The target is a bacterial GatB/YqeY domain protein.

Target sequence: MSLKERLTEDMKQAMKSKEAGKLHLSVIRMVRANIKNVEIDSKQELSDDGVLDVVAKEVKMRRDSIEEFKKGNRPDLVENLEQEVAILMNYLPEQLSEAEVRTLVEQAVVEAKAVSPKDMGKVMAVLMPKVKGRADGKLVNTIVRELLNQ

Starting nanobody, numbered sequentially along the chain: QVQLVESGGGMVQPGGSLRLSCAASGFTIAFFPMAWVRRAPGKGPEWVSTIMALSGGTFYADSVKGRFTISRDNAKNTLYLQMNSLKPEDTALYYCARYSPTYFHYRSLDFDYWGQGTQVTVSS

Predicted starting complex, target first:
């Protein structure tokens, strides 16, 4: 079942569940609208990989907002965003732990023959297919910089 | 009030099967990622399996992959773990758990609610 098909089926189930499904329905409708906008702009139907990009971007935006609200001592604004992130996580592949990300980064550094921070682009080219939608991009970048500055 | 109640544990010989149940109340189980976690004697908690919300799929620890199946019955608001080809290493207290909204990794132990657990003992 494609990600588009899953979003459609989950939307139907959320609609049937009235109040229990309200937040899921809201998030799924937003994702489907964003997919449609990308398809209109690119004049192409999105593959599962393209749909994954849409979902991962929505997660990133919400995680960035959560971080800003926590820094600003506004935990009252965080709860709904955390729930939305948890819903979006349903459409991402199996997530990687920090240790698993570090292992993949180490392997990518070796494969790309990277020796310095100027090799970041080569490392990312090898790494991105392996971590796309599976890890926070901020965490990935932090670990790559850490290893290239050793 | 959120409540999780496990059942279906027991004593079984190696190679046997058991089906664990987890009755959920206070929330609609279909909309929350759920996990089975086990604690063997003298050990810390170990993630066993995850079922994601709605159509999100299932995940398994390597140690149980191919032998255990997580599922849920949305009409009964109940989570299941079918355990086949049981081994002595599977002896543990098995917990049903609901992920916290703050979780980042399915194999993490970031849960906001746990059940009391049900004992599974695999011995000849």
């Amino acid at each position: 079942m494609s990600l588009k098909e899953r979003l459609t089926e989950d939307m139907k189930q959320a609609m049937k569940s009235k109040e229990a499904g309200k937040l899921h329905l809201s998030v799924i409708r937003m994702v489907r609208a964003n997919i449609k906008n990308v398809e209109i702009d690119s004049k192409q139907e999105l593959s599962d990989d393209g749909v994954l990009d849409v979902v991962a971007k929505e997660v990133k935006m919400r995680r960035d907002s959560i971080e800003e609200f926590k820094k600003g001592n506004r935990p009252d604004l965080v709860e709904n965003l955390e729930q939305e992130v948890a819903i979006l996580m349903n459409y991402l592949p199996e997530q990687l732990s920090e240790a698993e990300v570090r292992t993949l980064v180490e392997q990518a550094v070796v494969e790309a023959k990277a020796v310095s921070p100027k090799d970041m682009g080569k490392v990312m080219a090898v790494l991105m297919p392996k971590v796309k939608g599976r890890a926070d991009g901020k965490l990935v970048n932090t670990i790559v910089r850490e290893l290239l500055n050793q | 009030q959120v409540q999780l109640v496990e059942s279906g544990g027991g004593m079984v010989q190696p190679g046997g099967s058991l089906r664990l149940s987890c009755a959920a109340s206070g929330f609609t189980i279909a909309f929350f990622p759920m996990a089975w976690v086990r604690r063997a004697p003298g050990k810390g908690p170990e993630w066993v399996s995850t079922i994601m919300a709605l159509s999100g799929g299932t995940f398994y620890a390597d140690s149980v992959k191919g032998r255990f199946t997580i599922s849920r019955d949305n009409a009964k608001n109940t989570l299941y773990l079918q355990m086949n080809s049981l081994k002595p290493e599977d002896t543990a207290l098995y917990y049903c758990a609901r992920y916290s909204p703050t979780y980042f990794h399915y194999r993490s132990l970031d849960f906001d609610y746990w059940g009391q657990g049900t004992q599974v003992t695999v011995s000849s």

All structures and outcomes here are predicted by a model, and none has been tested experimentally.

## Step 1: Position 105

What happens when the starting nanobody takes the replacement His105 to Gly, in CDR3?

Prediction: Computed binding goes up, and this variant becomes the running best. His105 lies against the target's Gln95, Leu96 and Ser97, hydrogen bonding to that loop's backbone, whereas glycine makes no lasting contact. The binder's Phe104 now occupies the loop in place of its contact with target Arg63, so the gain may come from a rearrangement of CDR3.

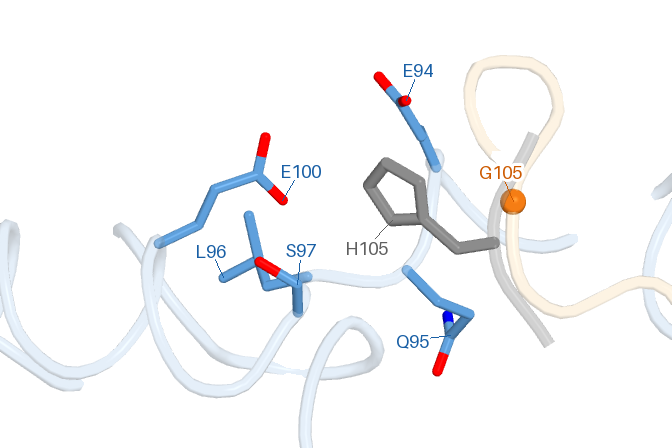
His105 to Gly near target Gln95, Leu96 and Ser97, with the old side chain gray, the new residue orange and the target's residues blue. Dashes in these pictures mark polar contacts in a single prediction; the text follows the consensus of the predictions, so the two can differ.

## Step 2: Positions 54 and 104

How does the running best respond to Leu54 to Phe in CDR2, together with Phe104 to Glu?

Prediction: The pair is predicted to impair binding severely and is dropped. Leu54 rests against the target's helical residues Asp10, Gln13 and His24, while Phe104 covers the target loop from Gln95 to Ser97. The model cannot place the variant reliably, so its new contacts are unknown and neither replacement can be singled out.

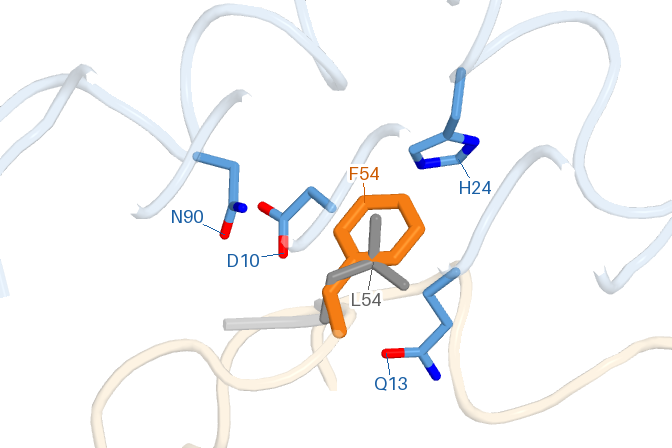
Leu54 to Phe, laid onto the earlier pose beside target Asp10, Gln13 and His24.

## Step 3: Positions 31 and 106

What follows from changing the binder's Phe31 to Thr and Tyr106 to Asp?

Prediction: Computed binding falls steeply, and the running best stands. Phe31, in CDR1, spreads over target Ala14, Ser17, Ala20, Gly21 and His24, and Tyr106 hydrogen bonds to target Glu94. No dependable pose emerges afterward. Threonine may cover too little of the helical patch, and aspartate may repel Glu94, but the effects are not separated.

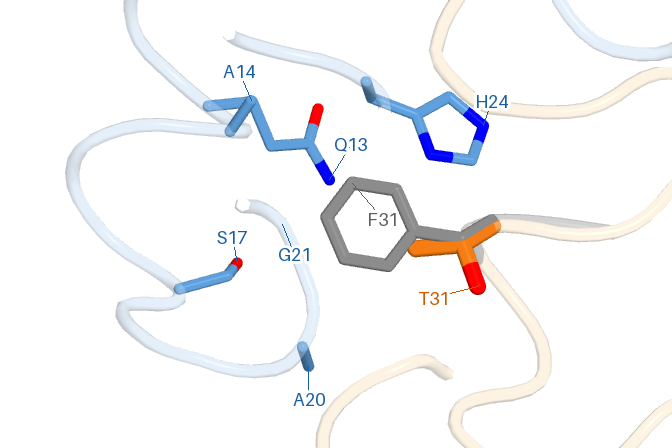
Phe31 to Thr, overlaid on the earlier pose near target Ala14, Ser17, Gly21 and His24.

## Step 4: Positions 54 and 102

How does the binder fare with Leu54 to Phe and Thr102 to Gly?

Prediction: The modelled interface deteriorates sharply, so neither replacement is kept. Beforehand, Leu54 meets target Asp10, Gln13 and His24, and Thr102 touches target Glu82. Afterward, the binder's placement is uncertain. Phe54 is shared with step 2, which makes it a suspect, although glycine could also loosen CDR3.

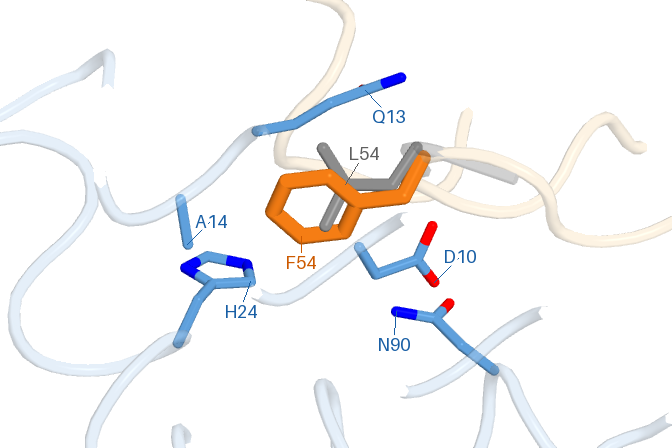
Leu54 to Phe among target Asp10, Gln13, Ala14 and His24.

## Step 5: Position 54

What does the binder's Leu54 to Arg do on its own?

Prediction: Computed binding goes far down, and leucine stays. Arginine might seem a natural partner for target Asp10, but the model finds no convincing arrangement for the complex. Leucine's site between target Asp10, Gln13 and His24 probably suits a compact nonpolar side chain better than a long charged one.

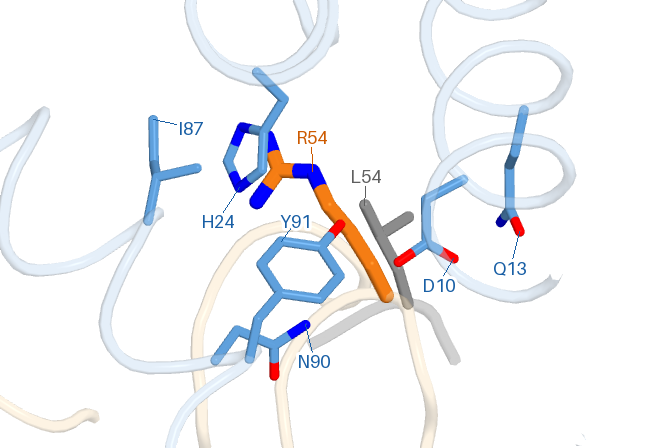
Leu54 to Arg, superimposed on the earlier pose with target Asp10, Gln13 and His24.

## Step 6: Positions 104 and 106

What is the effect of Phe104 to Leu with Tyr106 to Pro in the binder's CDR3?

Prediction: The modelled interface improves, and both replacements enter the running best. Phe104's contact with the target's Gln95 to Ser97 loop gives way to a leucine that only grazes target Met89 and Gln95. Pro106 loses tyrosine's hydrogen bond to target Glu94 and hardly reaches that residue, while the binder's Phe59 settles against it. These contacts do little to explain the gain, though proline may help by restricting the shape of CDR3.

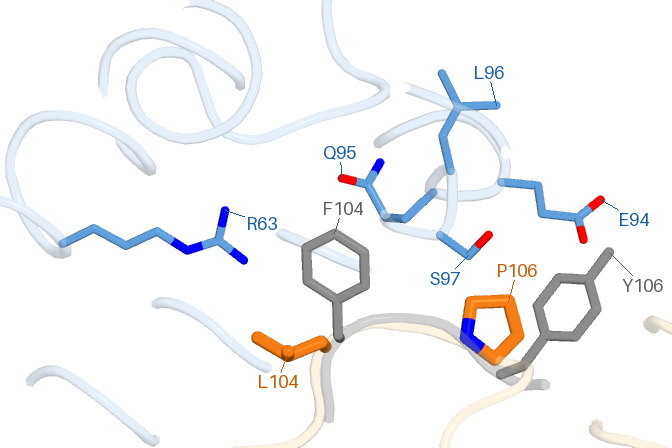
Phe104 to Leu and Tyr106 to Pro beside target Arg63 and Glu94 through Ser97.

## Step 7: Positions 54 and 106

Where does combining Leu54 to Phe with Pro106 to Tyr take the binder?

Prediction: Computed binding drops greatly, leaving the running best unchanged. Leu54 sits against target Asp10, Gln13 and His24, and Pro106 just brushes target Glu94. The variant has no trustworthy pose, so there is no telling whether tyrosine recovers its hydrogen bond. Either replacement could contribute to the loss.

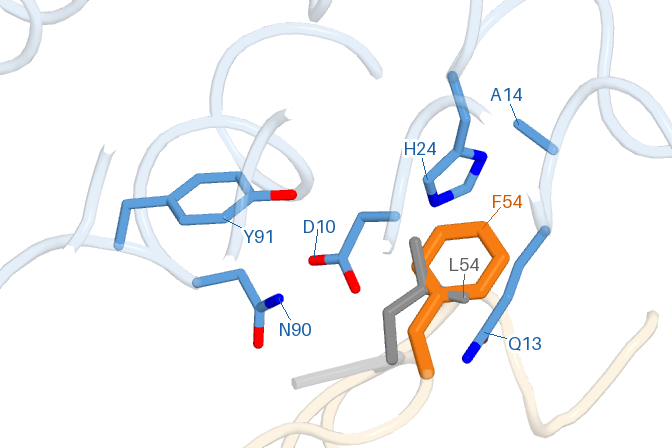
Leu54 to Phe with target Asp10, Gln13, His24 and Tyr91.

## Step 8: Positions 55 and 107

What comes of the binder replacements Ser55 to Tyr and Arg107 to Ser?

Prediction: Together they are predicted to impair binding heavily, and both are discarded. Ser55 hydrogen bonds to target Arg6 and Asp10 through both side chain and backbone. Tyrosine leans on target Glu9 and Asp10 and retains only the backbone bond to Asp10. Arg107's salt bridges with target Glu94 and Glu100 shrink to a serine hydrogen bond with Glu94.

Elsewhere, contacts are both gained and lost: the binder's Leu104 forms a backbone hydrogen bond with target Gln95, for example, while its Leu54 leaves target His24. The weakening of two polar anchors plausibly outweighs the gains.

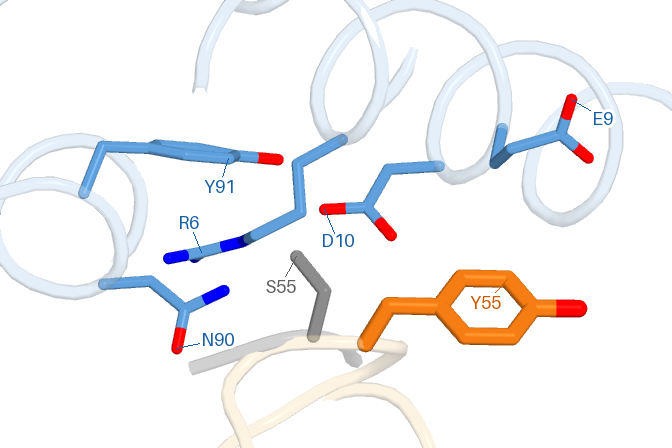
Ser55 to Tyr next to target Arg6, Glu9 and Asp10.

## Step 9: Positions 31 and 55

How do Phe31 to Asp and Ser55 to Gly affect the binder?

Prediction: By the model, this variant is far less likely to bind, and it is set aside. Its position on the target is unresolved. Aspartate puts a charge where Phe31 covers the largely small residues around target Ala20 and Gly21, and glycine removes the hydroxyl that bonds to target Arg6 and Asp10. Both changes could be costly.

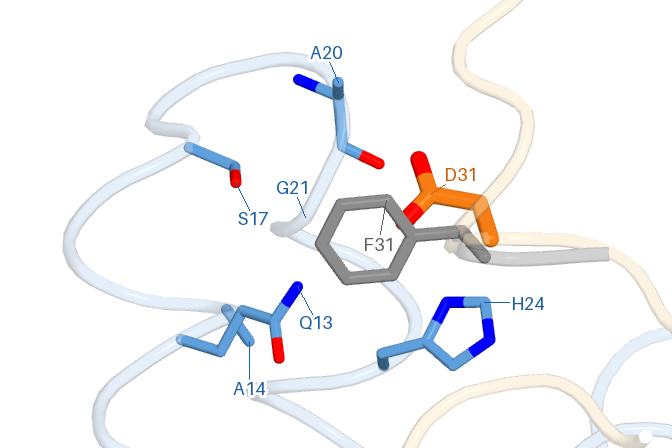
Phe31 to Asp, laid onto the earlier pose by target Ala14, Ala20, Gly21 and His24.

## Step 10: Positions 103 and 105

What happens with Tyr103 to Phe and Gly105 to His in the binder?

Prediction: The pair is predicted to improve binding and joins the running best. Tyr103 touches target Ala86, whereas phenylalanine lies against target Met89, a good nonpolar partner for a ring. Gly105 only skims Met89, while histidine reaches target Gln95, Leu96 and Ser97. Histidine's removal helps in step 1, so its value may depend on its neighbors, with Phe104 no longer occupying that loop. The share due to each replacement is unknown.

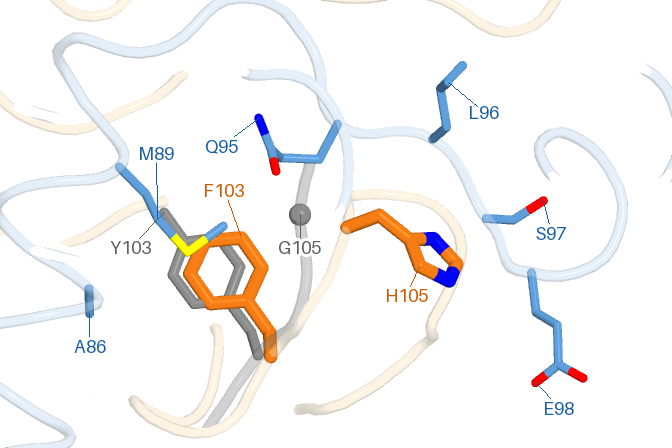
Tyr103 to Phe and Gly105 to His with target Ala86, Met89 and Gln95 through Ser97.

## Step 11: Positions 101 and 104

How does the running best take Pro101 to Val plus Leu104 to Glu?

Prediction: The modelled interface deteriorates greatly, and the pair is not carried forward. Pro101 rests on target Glu82 and Gln83, and Leu104 lightly touches target Arg63, Met89 and Gln95. The variant cannot be positioned with confidence. Losing proline's rigidity or adding negative charge near an acidic surface might be responsible.

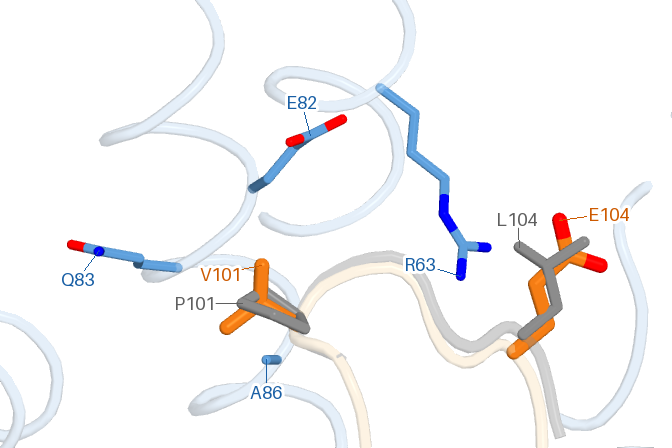
Pro101 to Val and Leu104 to Glu near target Arg63, Glu82 and Gln83.

## Step 12: Position 55

What does Ser55 to Asp alone do to the binder?

Prediction: Computed binding goes down sharply, so serine remains. Its neutral hydroxyl can both donate and accept hydrogen bonds, which suits the oppositely charged target pair Arg6 and Asp10. Aspartate could attract Arg6 but probably repels Asp10, an inference only, since the model gives no reliable complex.

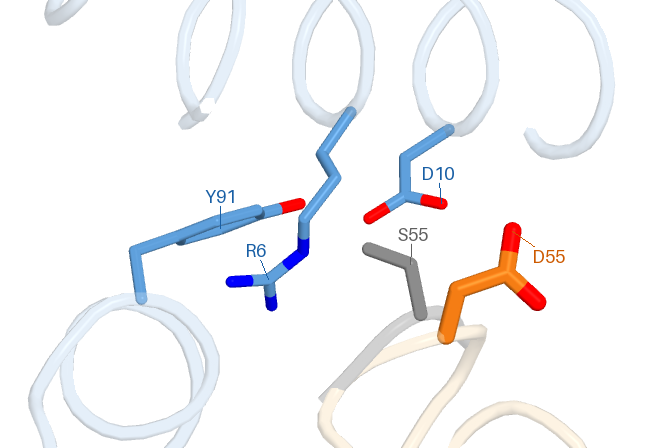
Ser55 to Asp, overlaid on the earlier pose with target Arg6, Asp10 and Tyr91.

## Step 13: Positions 103 and 105

What results from changing the binder's Phe103 to Ser and His105 to Tyr?

Prediction: The model rates binding much less likely, and the running best holds. Serine gives up Phe103's contact with target Met89 and finds no stable partner. Tyr105 lies against Met89 and leaves the target's Gln95 to Ser97 loop, which histidine covers. The two positions thus seem to engage one patch where they previously engage two.

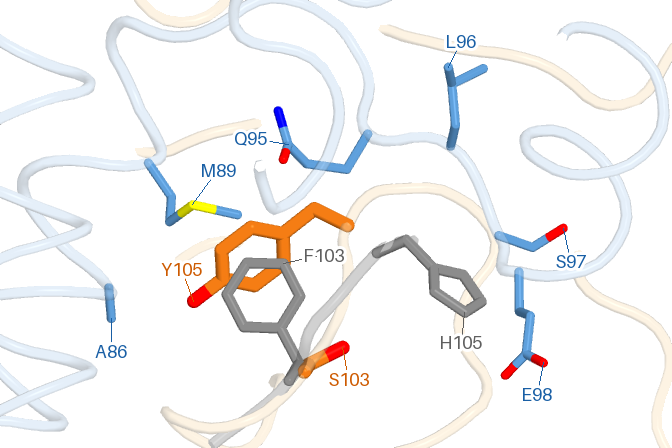
Phe103 to Ser and His105 to Tyr beside target Met89 and Gln95 through Ser97.

## Step 14: Position 54

What is the effect of Leu54 to Phe as the binder's only replacement?

Prediction: It is predicted to impair binding severely, and Leu54 is retained. The fit against target Asp10, Gln13 and His24 gives way to an uncertain placement. Phenylalanine is nonpolar too, so its size and flat shape are the likely problem. This replacement could account for the losses in steps 2, 4 and 7, which therefore say little about its partners.

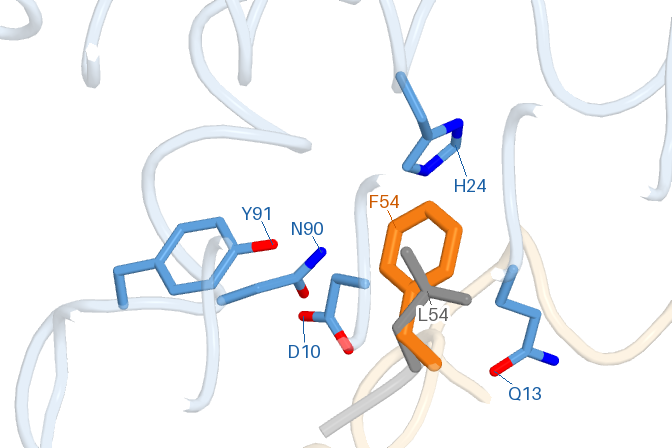
Leu54 to Phe, superimposed on the earlier pose near target Asp10, Gln13 and His24.

## Step 15: Position 104

How does Leu104 to Tyr change the binder's prospects?

Prediction: Computed binding falls a long way, and leucine keeps its place. Leu104 makes only glancing contact with target Arg63, Met89 and Gln95, and tyrosine grazes Met89 alone. The neighboring Phe103 of the binder also loses its hold on Met89, suggesting that the larger side chain disturbs how CDR3 sits.

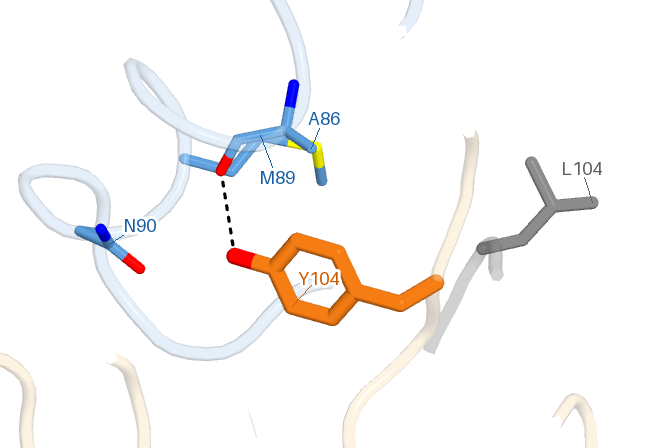
Leu104 to Tyr near target Ala86, Met89 and Asn90, with the old binder laid onto the new pose.

## Step 16: Positions 55 and 105

What happens when the binder receives both Ser55 to Gly and His105 to Gly?

Prediction: The modelled interface deteriorates markedly, and neither glycine is adopted. The replacements remove the side chains that meet target Arg6 and Asp10 and the target's Gln95 to Ser97 loop, and no credible pose remains. Gly105 is favorable in step 1, which points toward Ser55, but CDR3 has changed since then.

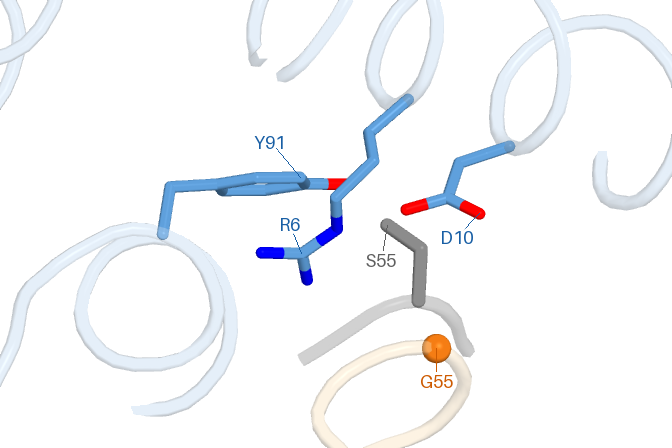
Ser55 to Gly beside target Arg6, Asp10 and Tyr91.

## Step 17: Positions 56 and 106

How does the binder do with Gly56 to Phe and Pro106 to Tyr?

Prediction: It is far less likely to bind, by the model, and the running best is unchanged. Gly56 lies just within reach of target Arg6 and Asn90, and Pro106 of target Glu94 and Gln95. The variant docks differently: Phe56 meets target Asn34, Val54, Lys57 and Glu58, and Tyr106 hydrogen bonds to target Asn37 and Asp41. The added bulk may be incompatible with the original pose.

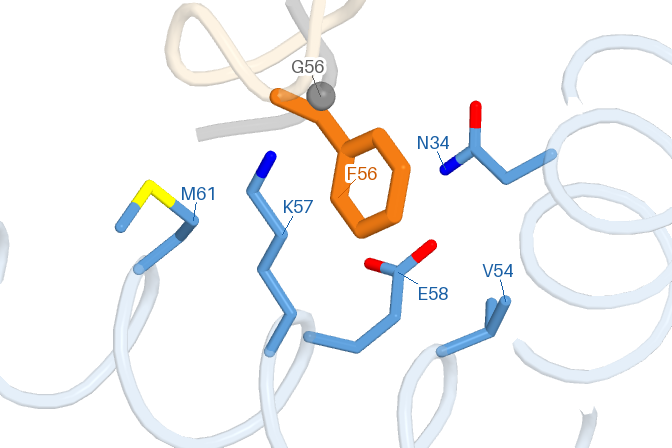
Gly56 to Phe near target Asn34, Val54, Lys57 and Glu58, with the old binder laid onto the new pose.

## Step 18: Positions 55 and 59

What do Ser55 to Tyr and Phe59 to Tyr do in the binder's CDR2?

Prediction: Computed binding goes down, and the pair is not kept. Tyr55 preserves the backbone hydrogen bonds to target Arg6 and Asp10 and touches target Glu9 and Asp10, but serine's side-chain bonds are gone. Tyr59 stays against target Glu94 and adds a hydrogen bond to its backbone, which apparently does not compensate.

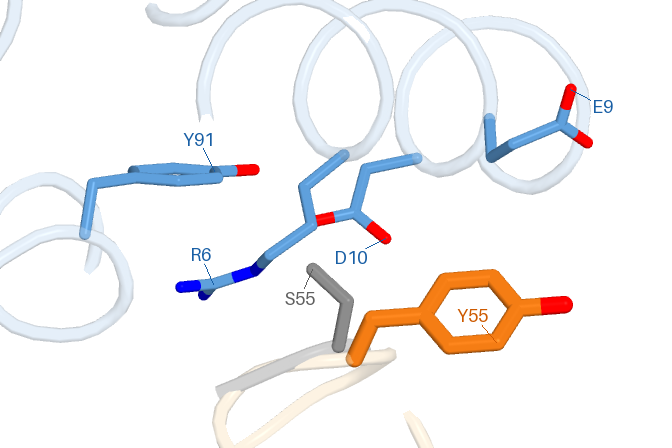
Ser55 to Tyr with target Arg6, Glu9, Asp10 and Tyr91.

## The overall best

The design from step 10 ranks highest, with computed binding far above the start and a confidently modelled interface. It differs from the starting nanobody by Tyr103 to Phe, Phe104 to Leu and Tyr106 to Pro.

Final sequence: QVQLVESGGGMVQPGGSLRLSCAASGFTIAFFPMAWVRRAPGKGPEWVSTIMALSGGTFYADSVKGRFTISRDNAKNTLYLQMNSLKPEDTALYYCARYSPTFLHPRSLDFDYWGQGTQVTVSS

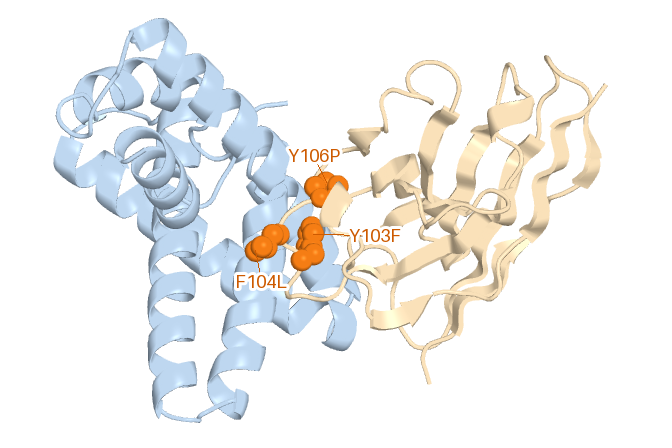
The whole final complex, with the target pale blue, the binder pale orange and the side chains that differ from the start as orange spheres.

## What this target wants

The clearest predicted preferences are in CDR2: a compact, nonpolar Leu54 against target Asp10, Gln13 and His24, and a small Ser55 hydroxyl bonding to target Arg6 and Asp10. The predictions also favor an aromatic Phe31 over the helical patch around target Gly21, and a positive Arg107 between target Glu94 and Glu100, although these two are changed only alongside other replacements.

In the rest of CDR3, the favored combination places Pro101 and Thr102 at target Glu82, Phe103 on target Met89 and His105 along the target's Gln95 to Ser97 loop. The binder's Leu104 and Pro106 touch little and may serve mainly to shape CDR3.

Single replacements argue against phenylalanine or arginine at binder position 54, aspartate at 55 and tyrosine at 104. Paired replacements add caution about small polar residues at 31, 103 and 107, glycine or tyrosine at 55, and bulk at 56. Overall, the predictions favor preserving the CDR1 and CDR2 contacts while adjusting neighboring CDR3 residues together.